# Designing a minibinder against FliT

The target was the flagellar protein FliT from a Verrucomicrobiales bacterium.

Target sequence: MNPSNTTILLKEWLRLSEHESEAIAEKEWGMLNDLLDQKSRIKALLEDYSGDDFSEADKLLVNELIMITKLNQTLLQSEMDIVNSRIQNENRSLKTMRKVGRIYGSQNGNSYWHSYS

Starting minibinder sequence: QSFFSFKTLEIALNFIKNADKEERYFLGSIIMKLIDSEEVAKQFLSLLEDDDDIDDEIYQMAKELLEELKAKNQ

Computed backbone of the complex, before any changes:
Amino acid sequence: MNPSNTTILLKEWLRLSEHESEAIAEKEWGMLNDLLDQKSRIKALLEDYSGDDFSEADKLLVNELIMITKLNQTLLQSEMDIVNSRIQNENRSLKTMRKVGRIYGSQNGNSYWHSYS
Amino acid sequence: QSFFSFKTLEIALNFIKNADKEERYFLGSIIMKLIDSEEVAKQFLSLLEDDDDIDDEIYQMAKELLEELKAKNQ
Repeated sequence: MNPSNTTILLKEWLRLSEHESEAIAEKEWGMLNDLLDQKSRIKALLEDYSGDDFSEADKLLVNELIMITKLNQTLLQSEMDIVNSRIQNENRSLKTMRKVGRIYGSQNGNSYWHSYS
Repeated sequence: QSFFSFKTLEIALNFIKNADKEERYFLGSIIMKLIDSEEVAKQFLSLLEDDDDIDDEIYQMAKELLEELKAKNQ
């Protein structure tokens, strides 16, 4: 049995996804952008195949891809949340300076989403 | 399931705007590669239209994304 093109493409997709994790952690956004372009090309090539073309080994690779995709989404979301927290703190500081040292409003945990979004 | 809700889109926009100018292009491109539905793309474009600080290049990328996703729904 010849090595399947689907397996080759799935392994390359996994390799790119592992580099994505590293690029997010190091905040290498140019690299991340390039990795996502490469993944898009791999995805386009895989779209030429039907479900019957995928082996049992391919199904294991797909499971690994699902897990690392969720990890990368979580890593990126975490970076975005960190930046958003900084923006919220800066906005609070600007309001305080404009109100001449007055702290603007009381925050209660159960309703603060509406007060700040 | 989509990566983005409306709250996540505002956070993503702030993430782009907080970056240095060269990084804004890369972050905008990254965010748009994660948008996979016409509905989310419309919401993101609406946020960009309401924001005077966003680079025109990022706005143009969002418009192109929406057109690509509309074509896929045909």

All structures were computer models, and every effect on binding was calculated from them rather than measured.

## Contacts along the binder's first two helices

The first mutant combined I11A in the binder's helix 1 with E23R in helix 2. I11 had rested against target M80 and N84, and E23 against target W29. The pair was predicted to be very harmful. A11 kept only the N84 contact, and R23 found no lasting partner, although binder N14 gained a hydrogen bond to N84. Reduced coverage of M80 and W29 probably mattered, but neither swap could be blamed alone.

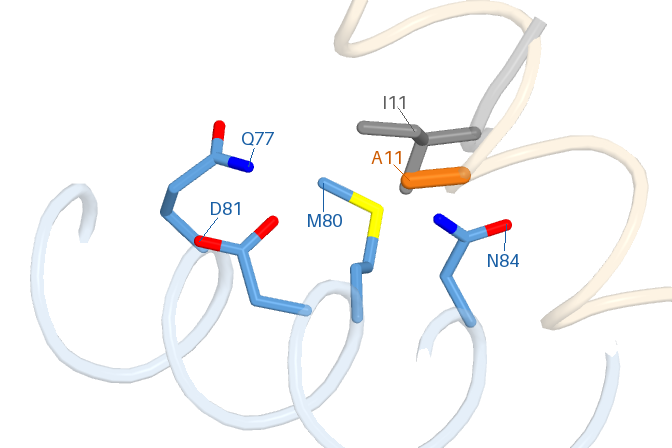
I11A beside target Q77, M80, D81 and N84, with the old side chain in gray, the new one in orange and target residues in blue. Here and below, any dashes link polar atoms that lie close in one sampled model; the text goes by what most predictions agree on, which may be fewer bonds.

Next came F3Y with K33Y. Binder F3, in a loop, had touched target Q73 and M80. K33, in helix 2, had hydrogen-bonded to target N33, lain against L36 and D37, and formed a salt bridge with D37. The calculation strongly disfavored this mutant. Y3 only grazed target Q77, while Y33 still met L36 and hydrogen-bonded to D37 but lost the salt bridge and the bond to N33. Either the lost loop packing or the missing positive charge could have been responsible.

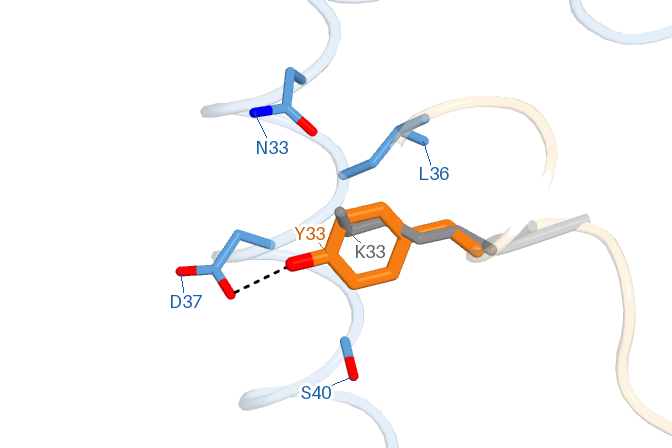
K33Y with target N33, L36, D37 and S40.

I30H changed a helix 2 residue that had nestled among target W29, L32, N33 and L36. It was predicted to destabilize the complex greatly, and the binder could no longer be placed reliably. This largely nonpolar patch likely suited a branched hydrocarbon better than a flat, polar ring whose nitrogens need hydrogen-bond partners.

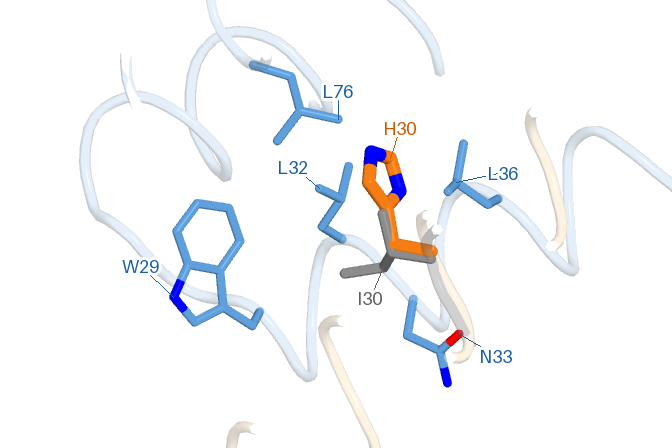
I30H laid onto the earlier design's pose, with target W29, L32, N33, L36 and L76.

In helix 1, F15P replaced a ring that had contacted target W29, E79, M80 and V83. The swap was predicted to be highly harmful, and the model gave no trustworthy arrangement of the complex. Proline covers much less surface than phenylalanine and lacks the backbone NH used in helical hydrogen bonds, so both packing and helix may have suffered.

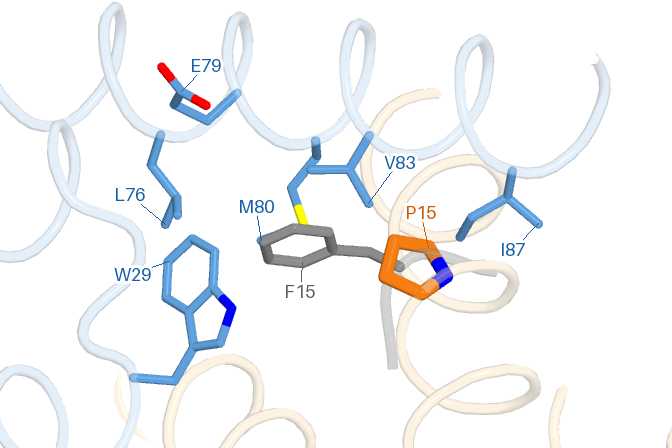
F15P among target W29, L76, E79, M80, V83 and I87.

## Around target D81, D37 and W29

The starting design was still the current lead when I11K replaced the isoleucine lying against target M80 and N84. The calculation favored this swap, and the mutant became the current lead. K11 gave up M80 but formed a salt bridge with target D81, stayed against N84 and added a hydrogen bond to it involving the backbone. Lysine's long chain probably preserved some packing while delivering a charge to D81. Binder N14 also gained a bond to N84, though that had appeared in two disfavored mutants as well.

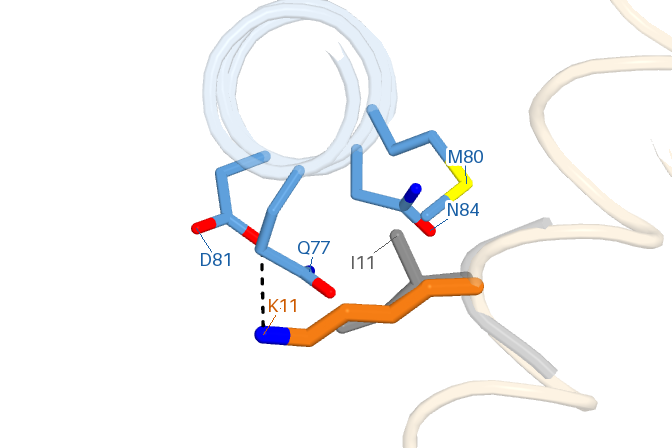
I11K near target Q77, M80, D81 and N84.

K33N shortened the binder lysine that, in the current lead, hydrogen-bonded to target N33, touched L36 and paired with D37. This was predicted to be harmful. The new asparagine retained only the L36 contact, presumably because it had neither the reach nor the charge to keep the polar interactions.

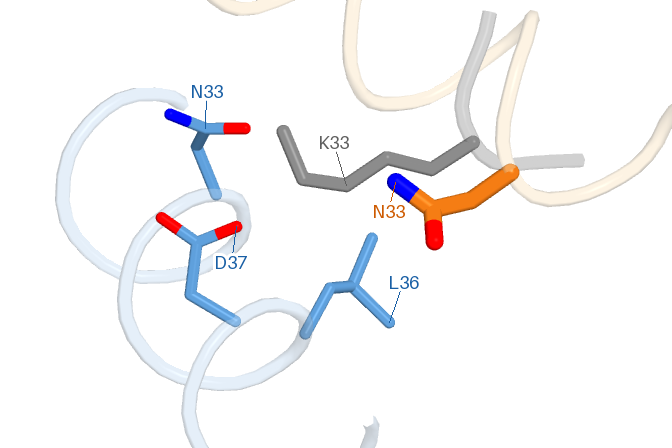
Binder K33N beside target N33, L36 and D37.

Another mutant joined K11I to F26G. Binder K11 had engaged target D81 and N84, while F26, in helix 2, had covered target W29 and G30. Together the swaps were predicted to destabilize the complex severely. I11 returned to M80 and N84 without a salt bridge, and G26 merely brushed target N33. Binder F15 also lost a contact with target L76, and binder E23 lost W29. The reversal undid an earlier gain, and glycine, with no side chain and a low helix propensity, plausibly added to the damage.

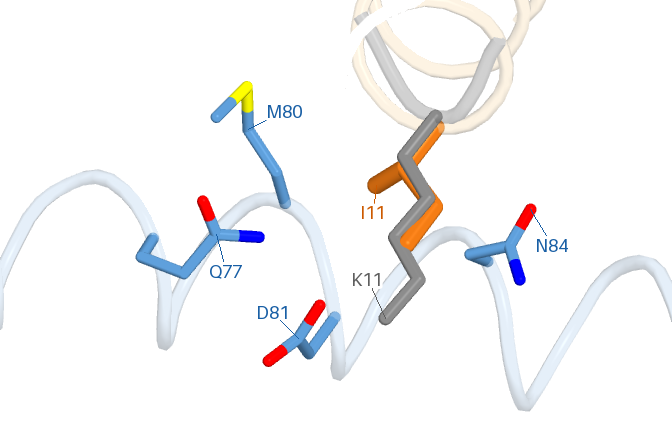
K11I with target Q77, M80, D81 and N84.

F26Y added a hydroxyl to the binder ring over target W29 and G30. It was predicted to be harmless but brought no clear gain, so it was not kept. Y26 touched the same residues, suggesting that the ring did the work and the hydroxyl was simply accommodated.

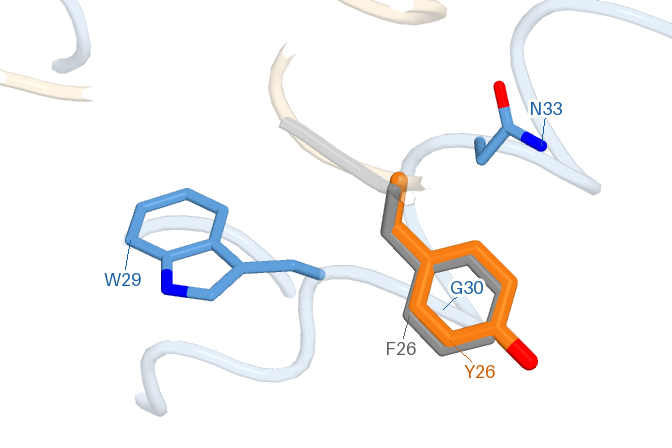
F26Y next to target W29, G30 and N33.

K33Q put an amide in place of the binder's charged group near target N33, L36 and D37. The calculation disfavored it. Q33 kept the hydrogen bond to N33 and the contact with L36, and it bonded to the backbone of D37, but the salt bridge was gone. Tyrosine, asparagine and glutamine all lacked lysine's charge and all appeared in disfavored mutants, which pointed to the charge as the valuable feature.

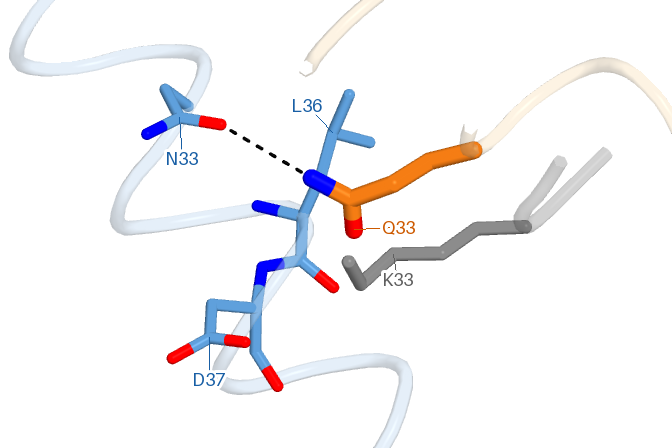
Binder K33Q facing target N33, L36 and D37.

## Packing near target M80 and V83

A12L and F26M were tried together. Binder A12, in helix 1, had only skimmed target M80, whereas F26 had lain across target W29 and G30. This mutant was predicted to be very harmful. No dependable binding geometry emerged, so contacts could not explain the result. Leucine may have crowded a tight space, or methionine may have been a poor substitute for the ring.

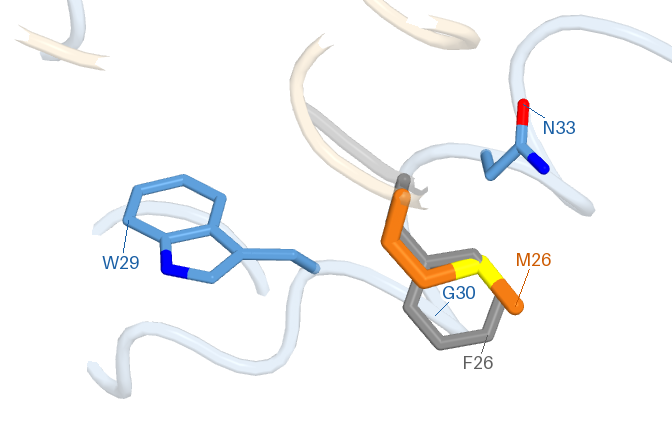
F26M alongside target W29, G30 and N33.

K11Y and F15D both altered helix 1. K11 had interacted with target D81 and N84, and F15 with target W29, L76, E79, M80 and V83. The pair was heavily disfavored by the calculation, and the binder's position became uncertain. Tyrosine removed the charge facing D81, while aspartate brought a negative charge toward nonpolar residues and the acidic E79. Either could have been costly.

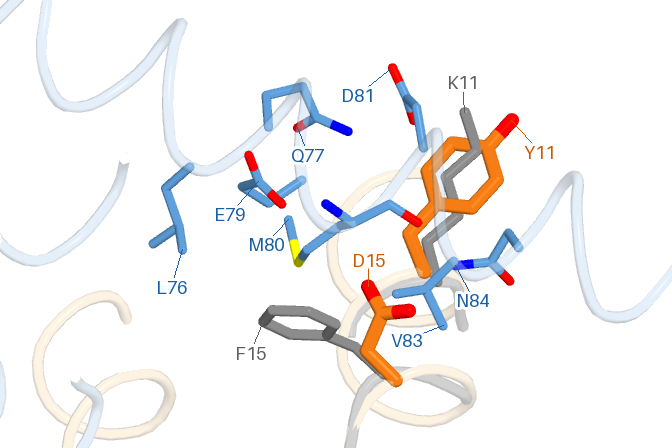
F15D and K11Y laid onto the earlier design's pose, with target L76, Q77, E79, M80, D81, V83 and N84.

The next mutant carried N18A in helix 1 and L69R in helix 4. Binder N18 had leaned on target V83, and L69 had made no consistent contact with FliT. The combination was predicted to stabilize the complex, and both swaps joined K11 in the current lead. A18 hardly reached V83, and R69 stayed out of the interface. New contacts arose elsewhere: binder F3 with target L76, binder F4 with target M80, and binder L34 with target L36. Alanine may have steadied helix 1 or let the binder settle differently, but an indirect effect of R69 was also possible.

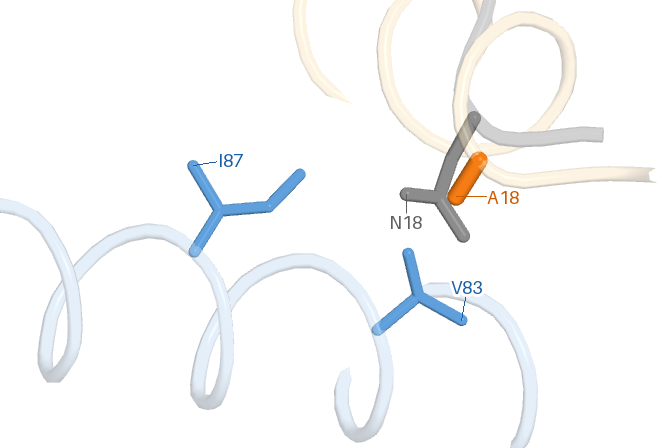
N18A near target V83 and I87.

## Loops and the edges of the interface

T8I in helix 1 was paired with D36E in a binder loop. Neither original residue had held a persistent contact with the target. The calculation was indifferent to the pair, and the current lead stood. I8 just brushed target Q77 and M80, and E36 remained unengaged, so the swaps probably buried too little surface to matter.

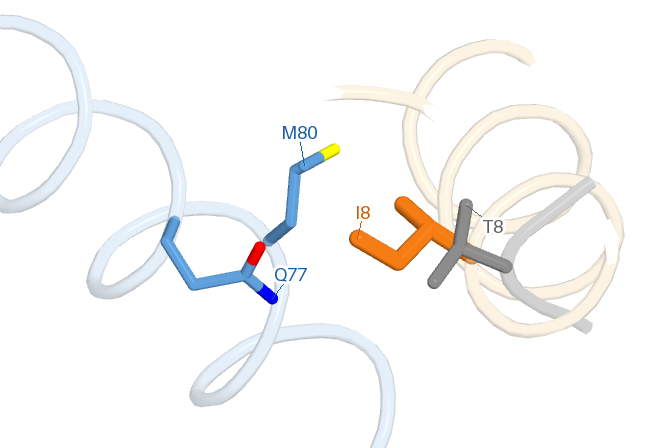
T8I beside target Q77 and M80.

F4M and F26Q replaced two binder rings, one in a loop against target M80 and the other over target W29 and G30. The swaps were predicted to be harmless, with no real advantage, and were not carried forward. M4 still met M80, and Q26 kept W29 and G30 while adding a hydrogen bond to target N33. Binder F3, however, lost M80. Gains and losses may have balanced, and in this combination position 26 did not require an aromatic ring.

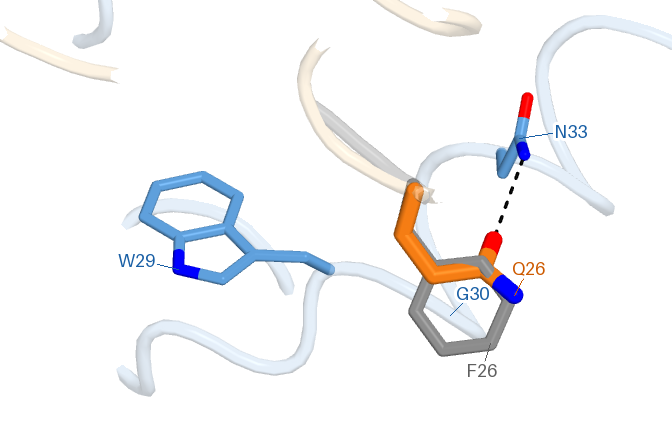
F26Q with target W29, G30 and N33.

D20P altered a binder loop residue that had no regular partner on FliT. Its predicted effect was neutral, leaving the current lead unchanged. P20 did not engage the target either. Proline was likely tolerated here, unlike at position 15, because it neither interrupted a helix nor removed an interface side chain.

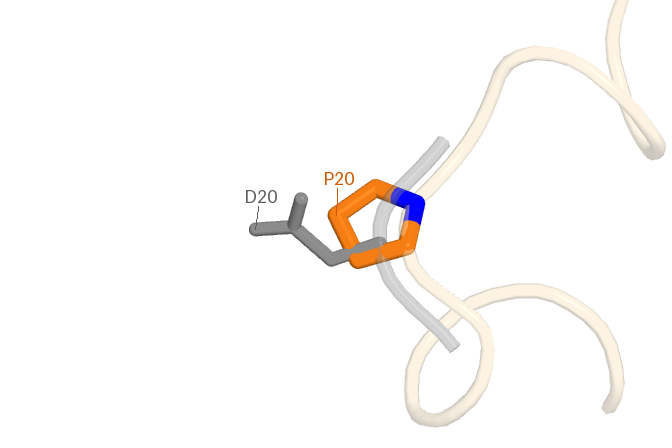
D20P, with no target residue close enough to be drawn.

T8I was also tried alone, again replacing a binder threonine with no lasting target contact. It was neither favored nor disfavored by the calculation and was not kept. I8 made only glancing contact with target Q77, and binder F3 lost target L76. Extra hydrophobic bulk seemed to offer little where it could not pack closely.

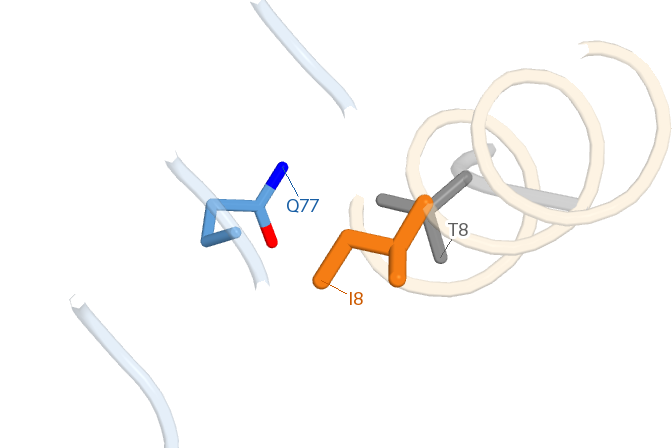
T8I next to target Q77.

## What FliT wants from a binder

The best design overall carried I11K, N18A and L69R. The calculation strongly favored it over the start, and its interface was modelled with confidence.

Final sequence: QSFFSFKTLEKALNFIKAADKEERYFLGSIIMKLIDSEEVAKQFLSLLEDDDDIDDEIYQMAKELLEERKAKNQ

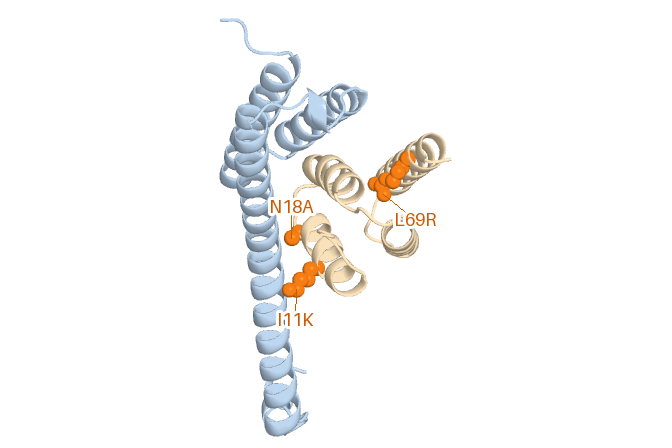
The whole final complex, with the target in pale blue, the binder in pale orange and side chains that differ from the start as orange spheres.

The predictions favored a nonpolar center: a large hydrophobic ring at binder position 15 against target W29, L76, E79, M80 and V83, and a branched aliphatic residue at position 30 against target W29, L32, N33 and L36. Position 26 appeared to need enough side chain to cover target W29 and G30, as phenylalanine, tyrosine and glutamine (alongside F4M) did. Binder F3, F4, E23, L27 and L34 extended the packing.

Around that center, the predictions favored long, positively charged side chains, with binder K11 facing target D81 and binder K33 facing target D37. Hydrogen bonds from binder N14 to target N84 and from binder S29 to target N33 completed the modelled interface, though neither position was varied. A18 and R69 were supported only as a pair.

The calculations argued against neutral replacements for K33, histidine at position 30 and proline at position 15. They also disfavored mutants containing aspartate at 15 or glycine at 26, although each came with a second swap. The swaps at the peripheral positions 8, 20 and 36 offered no predicted gain.